# Substitutions in a nanobody against a bacterial single-stranded DNA-binding protein

The site on this target, a single-stranded DNA-binding protein from Enterobacterales, posed a problem of mixed chemistry. A helix exposed leucine and methionine side chains among acidic residues, with basic residues nearby. A binder had to cover the nonpolar surface without burying an unpaired charge or bringing like charges together.

Target sequence: MKTITGRITKTPKRIKTQTGKVMAVVTIQVETDKRTPYPLCVVGFDLLALELMLCQFGQRVSVTGSTGFHGGYQIKAAAIQHLV

Starting nanobody: QVQLVESGGGLVQPGGSLRLSCAASRSISGLILTGWYRQAPGKERESVASHWDDGETHYADSVKGRFTISRDNAKNTVYLQMNSLKPEDTAVYYCTTLSSSRRRVSWGQGTQVTVSS

Backbone model:
């Protein structure tokens, strides 16, 4: 479980999975003091898909979830918090 | 732009029921999704339920089996049926929508639900 902070850089997209579950993806630019900011794909299912679809470009968010690799580096969200 | 007005909140005893309504100023048939959020005093706002344009619904674990989201396109209204209410459900409830065109997010003003003996 990791918590990552970043800003929304691409419009959220809804993806219908093969099982019929609702999935949404969004790209954030990760904010960190230790290295150059980098892009990260955030994936959310079901109610987390609602959370992601409501995100706006430039909005700052805190994402808690599990990191993984599925055709690219990503985080599967378990929680999302909107920041100022 | 869609304006949203929530109603149906109030004071209810534990175990009781309420139905929240969210009336939209325009047709809701052009909405990708609708949802309900709640915010209790001193807590972060949390998502409660979602209803998508293909009929899919999802719920927070804390309300599964007790709450039902629905919509009536003829009345341009989204509902949240809340059964077996608990003190933990006490919060201001907000409805929200996302339009398919221009990807506009709209929020209602909120309606207070208080569950207390």

Residues are numbered sequentially along each chain, not by an antibody scheme. All structures and effects on binding were computed, not measured. Each trial was compared with the parent, the best design up to that point.

In the starting model, the nanobody's L33, Y37, S50, W52, L98, V105 and W107 covered the target's helical residues L50, M53 and L54. Around that patch, the binder's Y37 and S47 hydrogen-bonded to target E51, and its E44 to Q81. Binder D53 and D54 formed salt bridges with target R14 and K16, respectively.

## Trial 1: H58->E

H58->E was predicted to destabilize the complex strongly. In the parent, this CDR2 histidine lay against target V22, D46 and L47 and hydrogen-bonded to D46. The glutamate instead paired with target R14 in a different binding pose. A carboxylate beside D46 was probably repelled, and the new salt bridge did not compensate.

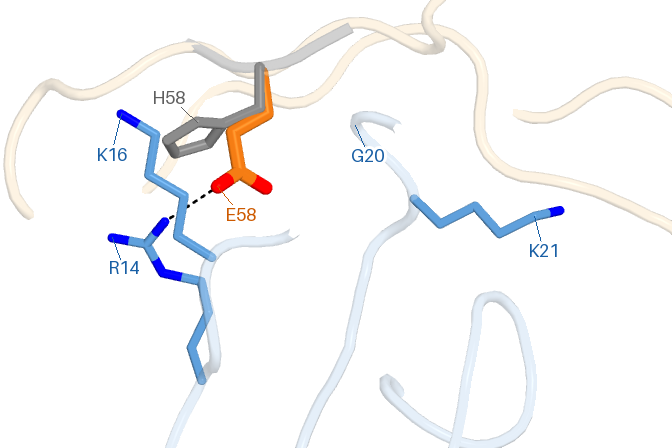
H58->E near target R14, K16, G20 and K21, with the parent laid onto the new pose (old side chain gray, new orange, target blue). These views use one predicted model apiece and draw its polar contacts as dashes; a bond that most other predictions lack is treated as absent in the text.

## Trial 2: D53->Y

The calculation strongly disfavored D53->Y. The CDR2 aspartate had paired with target R14, whereas the variant could not be placed reliably on the target. The bulky ring or the loss of negative charge in this loop may have been responsible.

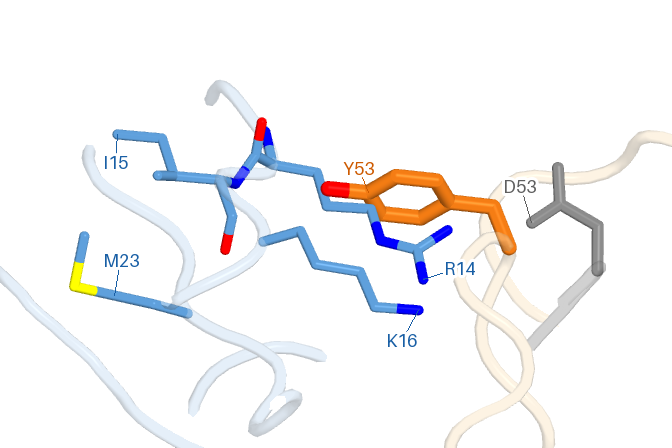
D53->Y overlaid on the parent's pose, near target R14, I15, K16 and M23.

## Trial 3: S50->I + W52->I + E56->D + R103->T

The predicted effect of S50->I + W52->I + E56->D + R103->T was strongly negative. In CDR2, S50 had touched target L50, E56 had touched V22, and the broad W52 ring had spanned R14, V22, A49, L50 and M53. In CDR3, R103 had rested on target T11 and P12 and hydrogen-bonded to the backbone of M53 and C55. No dependable pose remained. Isoleucine and threonine probably lacked the reach of the residues they replaced, but the four effects could not be separated.

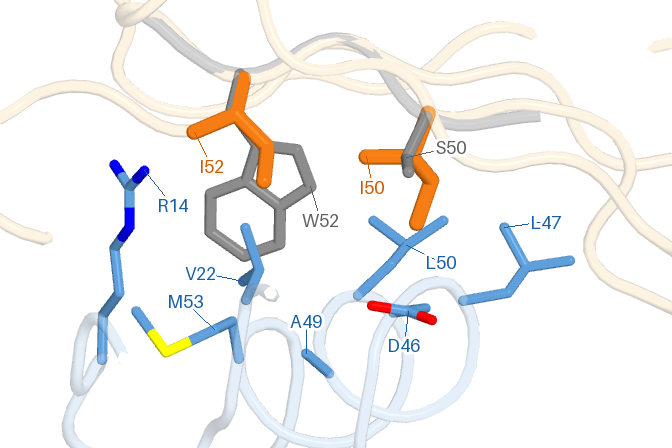
W52->I and S50->I overlaid on the parent's pose, near target R14, V22, A49, L50 and M53.

## Trial 4: L33->V

L33->V was predicted to be beneficial, and the variant became the parent. The CDR1 leucine had contacted target L50 and M53, while valine reached only L50. The hydrogen bond from binder S47 to target E51 also disappeared. Fewer contacts did not explain the gain, although a shorter side chain may have eased crowding against the helix.

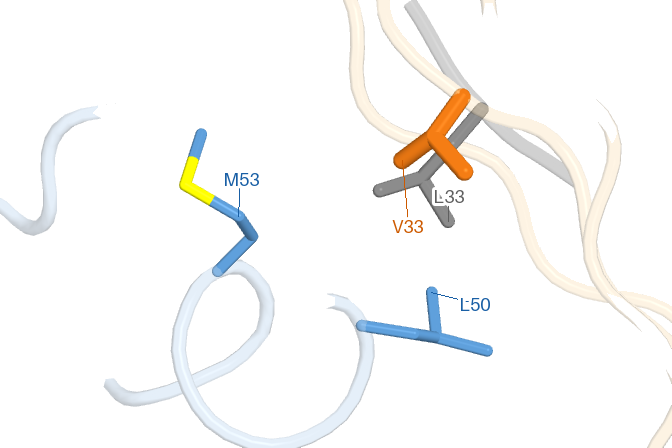
L33->V beside target L50 and M53.

## Trial 5: L31->F + I32->E + D53->E + T57->I

The calculation favored L31->F + I32->E + D53->E + T57->I, and all four were carried forward. Positions 31 in CDR1 and 57 in CDR2 had no consistent target contact before or after. Unlike the isoleucine it replaced, E32 grazed target R14 and M53, while E53 gave up the aspartate's salt bridge to R14.

In this new parent, binder D54 paired with R14, and binder E56 and H58 hydrogen-bonded to the backbone of target G20. An added acid near R14 may have helped, but no single substitution could be credited. The salt bridge from position 53 was evidently dispensable here.

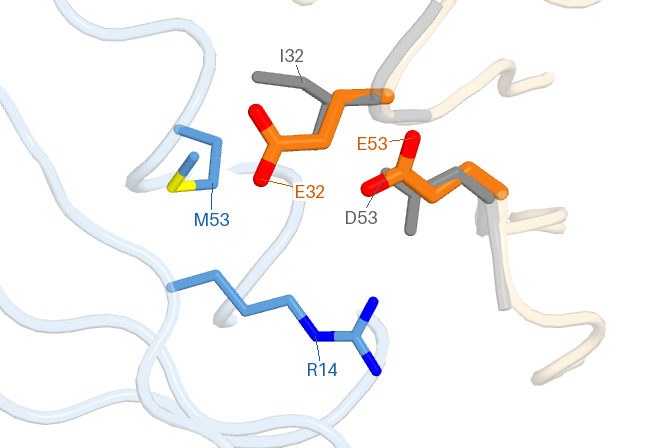
I32->E and D53->E near target R14 and M53.

## Trial 6: V33->H + E56->D + T96->D + R103->I

V33->H + E56->D + T96->D + R103->I was predicted to be highly deleterious. Binder V33 had sat on target L50, and T96 in CDR3 had brushed L54. E56 had engaged target G20 and V22, and R103 the backbone at the helix's end. The variant's placement was uncertain. Polar groups against the leucines, a shorter acid and the lost arginine were all plausible costs.

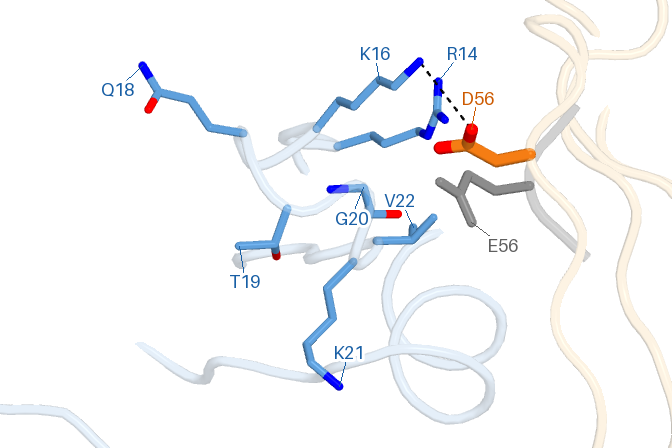
E56->D near target R14, K16, G20 and V22.

## Trial 7: E32->S + S50->K + Y59->R + L98->F

For E32->S + S50->K + Y59->R + L98->F, the predicted effect was strongly negative. Binder S50 and L98 had packed against target L50 and M53, respectively. E32 had made only light contact with R14 and M53, as had Y59 of CDR2 with L47. The model offered no trustworthy new pose. Possibly the lysine brought charge onto the nonpolar patch, or the phenylalanine crowded it.

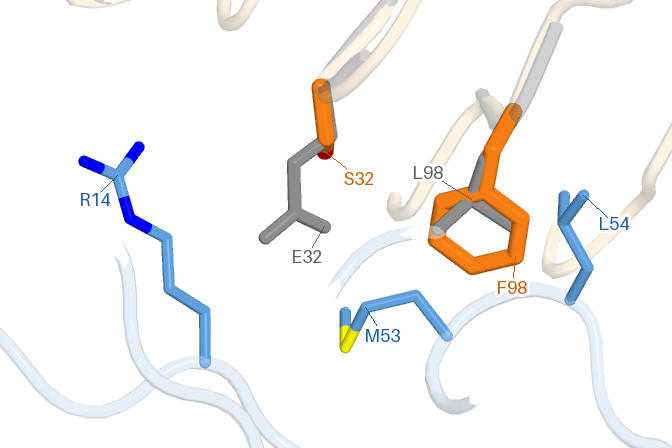
L98->F and E32->S overlaid on the parent's pose, near target R14, M53 and L54.

## Trial 8: E56->S + H58->R + Y59->Q + V105->I

E56->S + H58->R + Y59->Q + V105->I was heavily disfavored by the calculation. Binder E56 and H58 had both covered target V22 and bonded to the G20 backbone, Y59 had skimmed L47, and V105 in CDR3 had met L54. No credible pose emerged. Arginine could in principle pair with target D46, but it may have fitted poorly in the histidine's space; the accompanying substitutions left this unresolved.

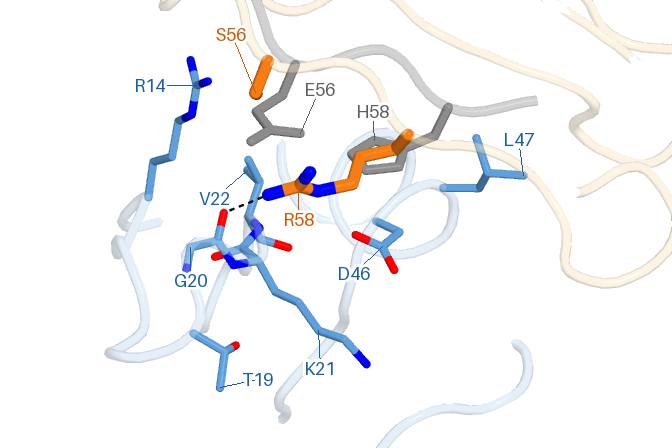
H58->R and E56->S near target G20, V22, D46 and L47.

## Trial 9: S100->R

S100->R was predicted to destabilize the complex substantially. The CDR3 serine had made no lasting target contact. In an altered pose, the arginine packed against target P12 and hydrogen-bonded to the backbone of M53 and C55, partners that binder R103 had held in the parent. This suggested that the two arginines competed for one site, at the expense of the overall fit.

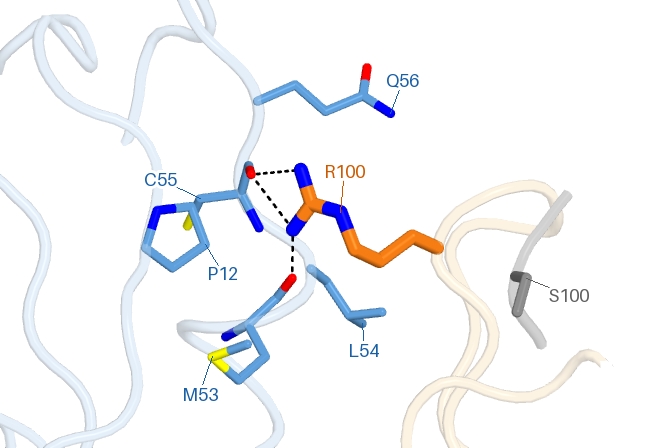
S100->R near target P12, M53 and C55, with the parent laid onto the new pose.

## Trial 10: S101->R

S101->R was predicted to be neutral, so the parent was kept. Neither side chain at this CDR3 position engaged the target consistently. Although only one residue along from position 100, this arginine presumably pointed into solvent.

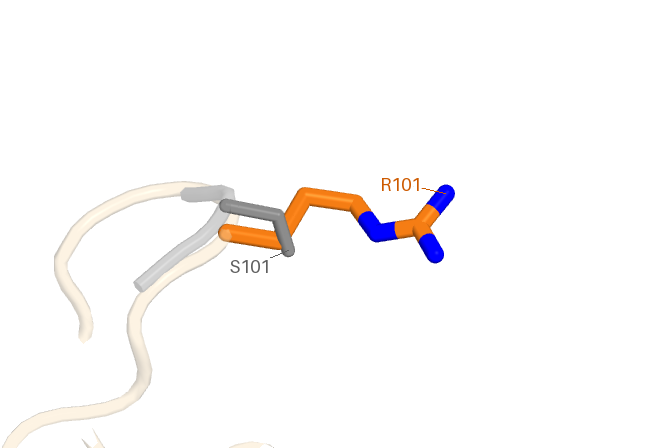
S101->R, with no target residue close enough to draw.

## Trial 11: W52->Y + E56->W + H58->Y + R103->V

The calculation judged W52->Y + E56->W + H58->Y + R103->V highly deleterious. The three original CDR2 residues had clustered around target V22, with W52 extending onto the helix, while R103 had held the helix's end. The variant lacked a convincing pose. Aromatic rings suit nonpolar surfaces in general, but these may have matched neither the local shape nor the hydrogen bonds to target G20 and D46.

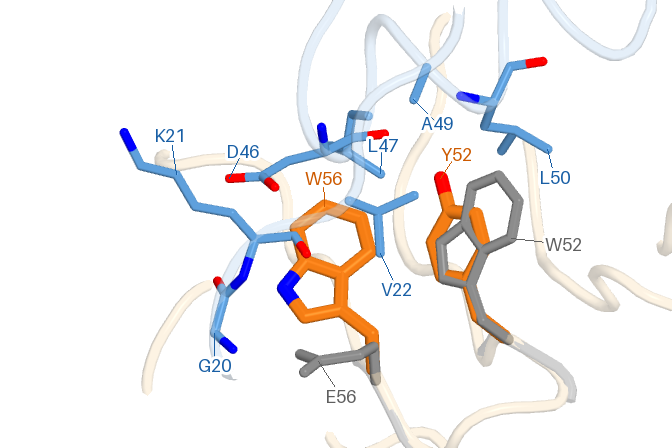
E56->W and W52->Y overlaid on the parent's pose, near target G20, V22, D46 and L50.

## Trial 12: R103->V

On its own, R103->V had a negative predicted effect, milder than that of the preceding combination. Valine kept neither the arginine's packing on target T11 and P12 nor its hydrogen bonds to the M53 and C55 backbone. The C-terminal end of a helix exposes carbonyl oxygens that attract positive groups, so a short, nonpolar side chain was probably a poor match.

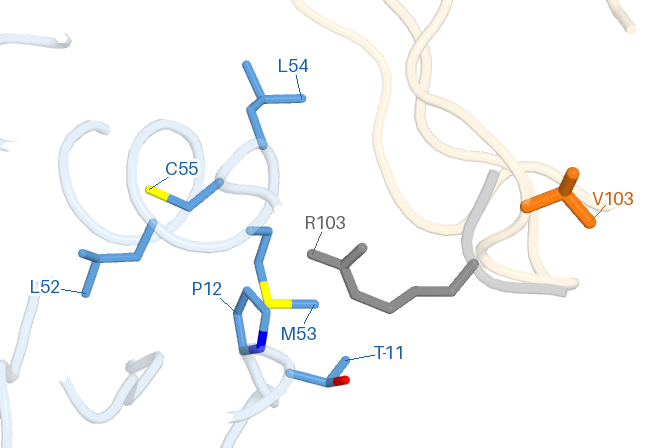
R103->V near target T11, P12, M53 and C55.

## Trial 13: G35->I + D54->H + Y59->F + L98->V

G35->I + D54->H + Y59->F + L98->V was predicted to destabilize the complex severely. Binder G35 in CDR1 had scarcely reached target L50, whereas isoleucine pressed against D46, L47 and L50 in a changed pose. Position 54 lost its salt bridge to target R14, position 59 lost its light contact with L47, and position 98 moved from M53 to L50 and L54. Added bulk at position 35 may have displaced the helix, though this was not tested alone.

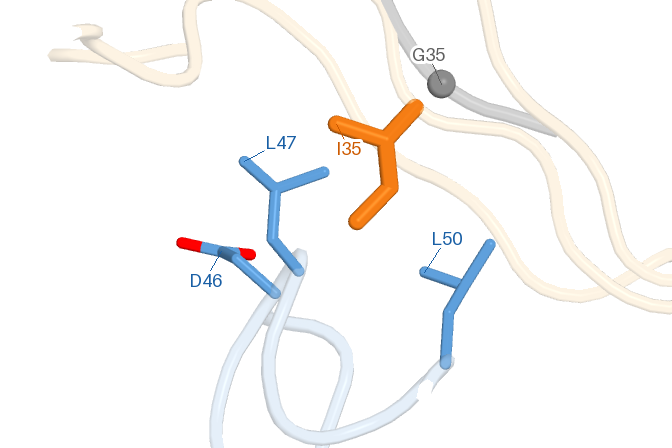
G35->I beside target D46, L47 and L50, with the parent laid onto the new pose.

## Trial 14: I28->L

The calculation was indifferent to I28->L, and it was not retained. This CDR1 position made no persistent target contact with either isomer, so the exchange probably had little bearing on the interface.

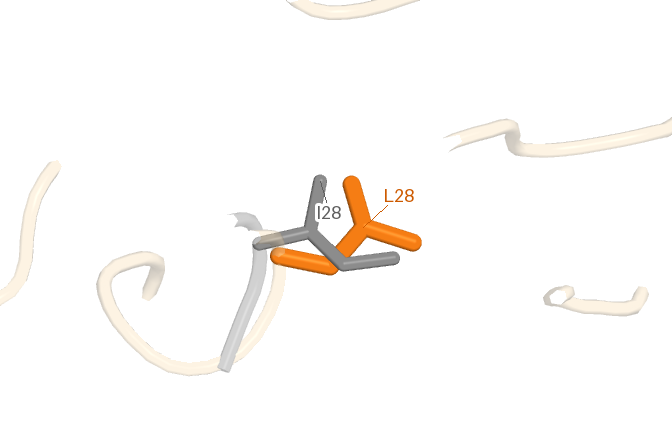
I28->L, with no target residue close enough to draw.

## Trial 15: R102->S

R102->S had no appreciable predicted effect, leaving the parent in place. Neither residue at this CDR3 position held a target contact. Elsewhere, binder D54 gained a salt bridge to target K16, while binder R103 lost its contact with T11 and its hydrogen bond to M53. These shifts may have cancelled, or may each have mattered little.

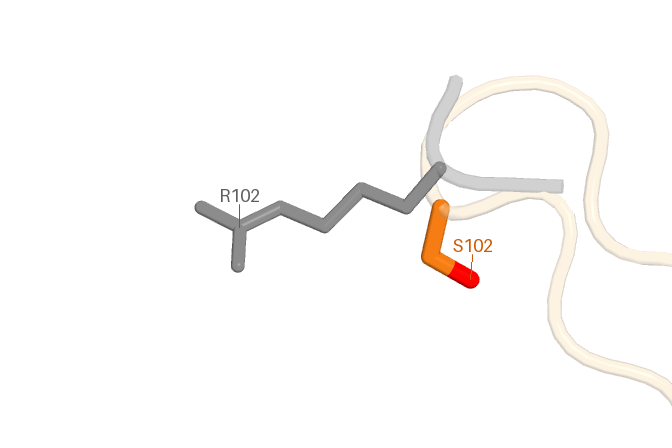
R102->S, with no target residue close enough to draw.

## Trial 16: E32->W + W52->F + E56->Y + H58->N

The predicted effect of E32->W + W52->F + E56->Y + H58->N was strongly negative. Binder E32 had lain near target R14, and W52, E56 and H58 had covered the surface from the G20 loop to the helix. No pose could be assigned with confidence. Smaller residues at 52 and 58 may have left gaps, and two acids near the target's basic residues were also lost.

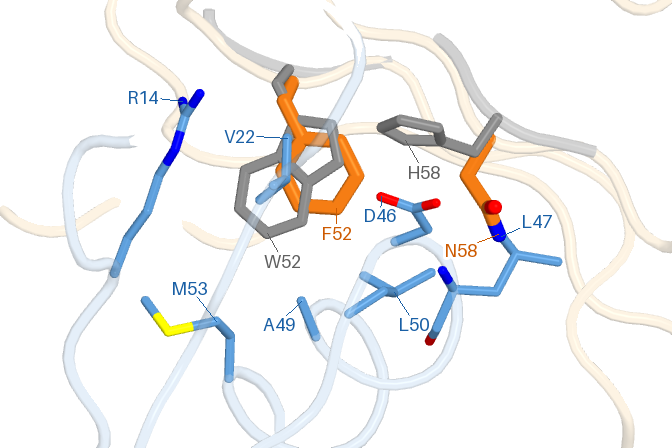
W52->F and H58->N overlaid on the parent's pose, near target V22, D46, L50 and M53.

## Trial 17: R103->K

R103->K was predicted to be neutral and was not carried forward. Like valine, lysine kept none of the arginine's regular contacts with target T11, P12, M53 and C55, yet it carried no comparable penalty. The contrast suggested that a flexible, positively charged side chain mattered more here than any particular hydrogen bond.

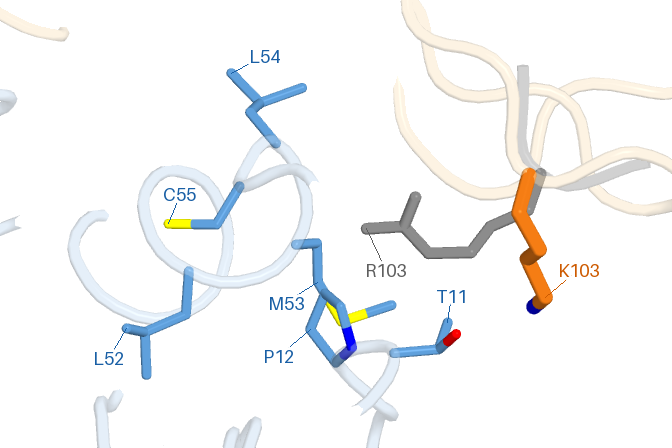
R103->K near target T11, P12, M53 and C55.

## Trial 18: Y59->F

Y59->F left the predicted stability essentially unchanged, and the parent stood. Both rings made glancing contact with target L47, so the hydroxyl appeared unnecessary. This substitution was therefore unlikely to have caused the large loss in trial 13 by itself.

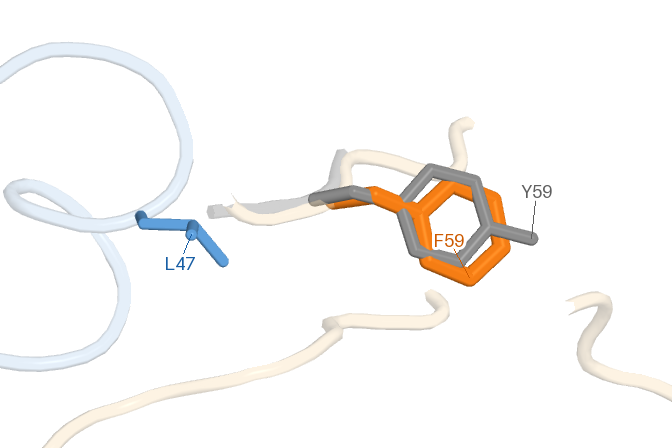
Y59->F beside target L47.

## The final design and the site's preferences

The best design overall came from trial 5 and carried L31->F + I32->E + L33->V + D53->E + T57->I. Its interface was modelled with confidence, and the calculation favored it over the starting nanobody.

Final sequence: QVQLVESGGGLVQPGGSLRLSCAASRSISGFEVTGWYRQAPGKERESVASHWEDGEIHYADSVKGRFTISRDNAKNTVYLQMNSLKPEDTAVYYCTTLSSSRRRVSWGQGTQVTVSS

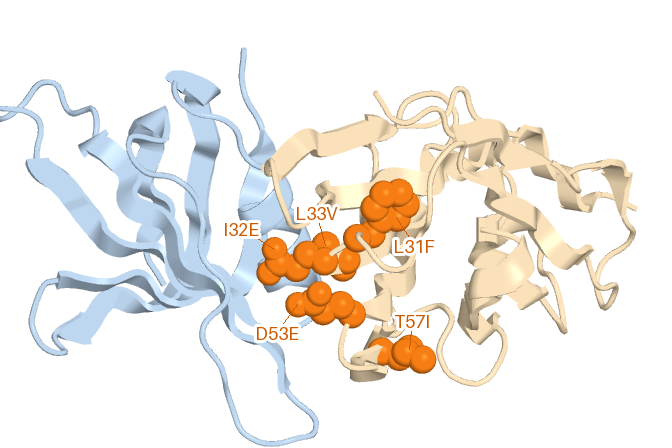
The final complex, with the target pale blue, the binder pale orange and the side chains that differ from the start as orange spheres.

The predictions favored close, uncrowded coverage of target L50, M53 and L54. The binder supplied it with compact V33 and S50, aliphatic L98 and V105, and aromatic Y37, W52 and W107. Framework Y37 and E44 also hydrogen-bonded to target E51 and Q81, but were never varied. Every variant that replaced W52 or E56 was strongly disfavored, though always alongside other substitutions.

At the rim, the calculation preferred histidine to glutamate at binder position 58, beside target D46, and arginine or lysine to valine at position 103, near the helix's end. The favored design also kept acids near target R14, with D54 forming the salt bridge. Binder positions 28, 59, 101 and 102 tolerated the single substitutions tried but gained nothing. The predictions argued against an acid at 58, tyrosine at 53, a second arginine at 100 and, less certainly, added bulk or charge against the helix's nonpolar face.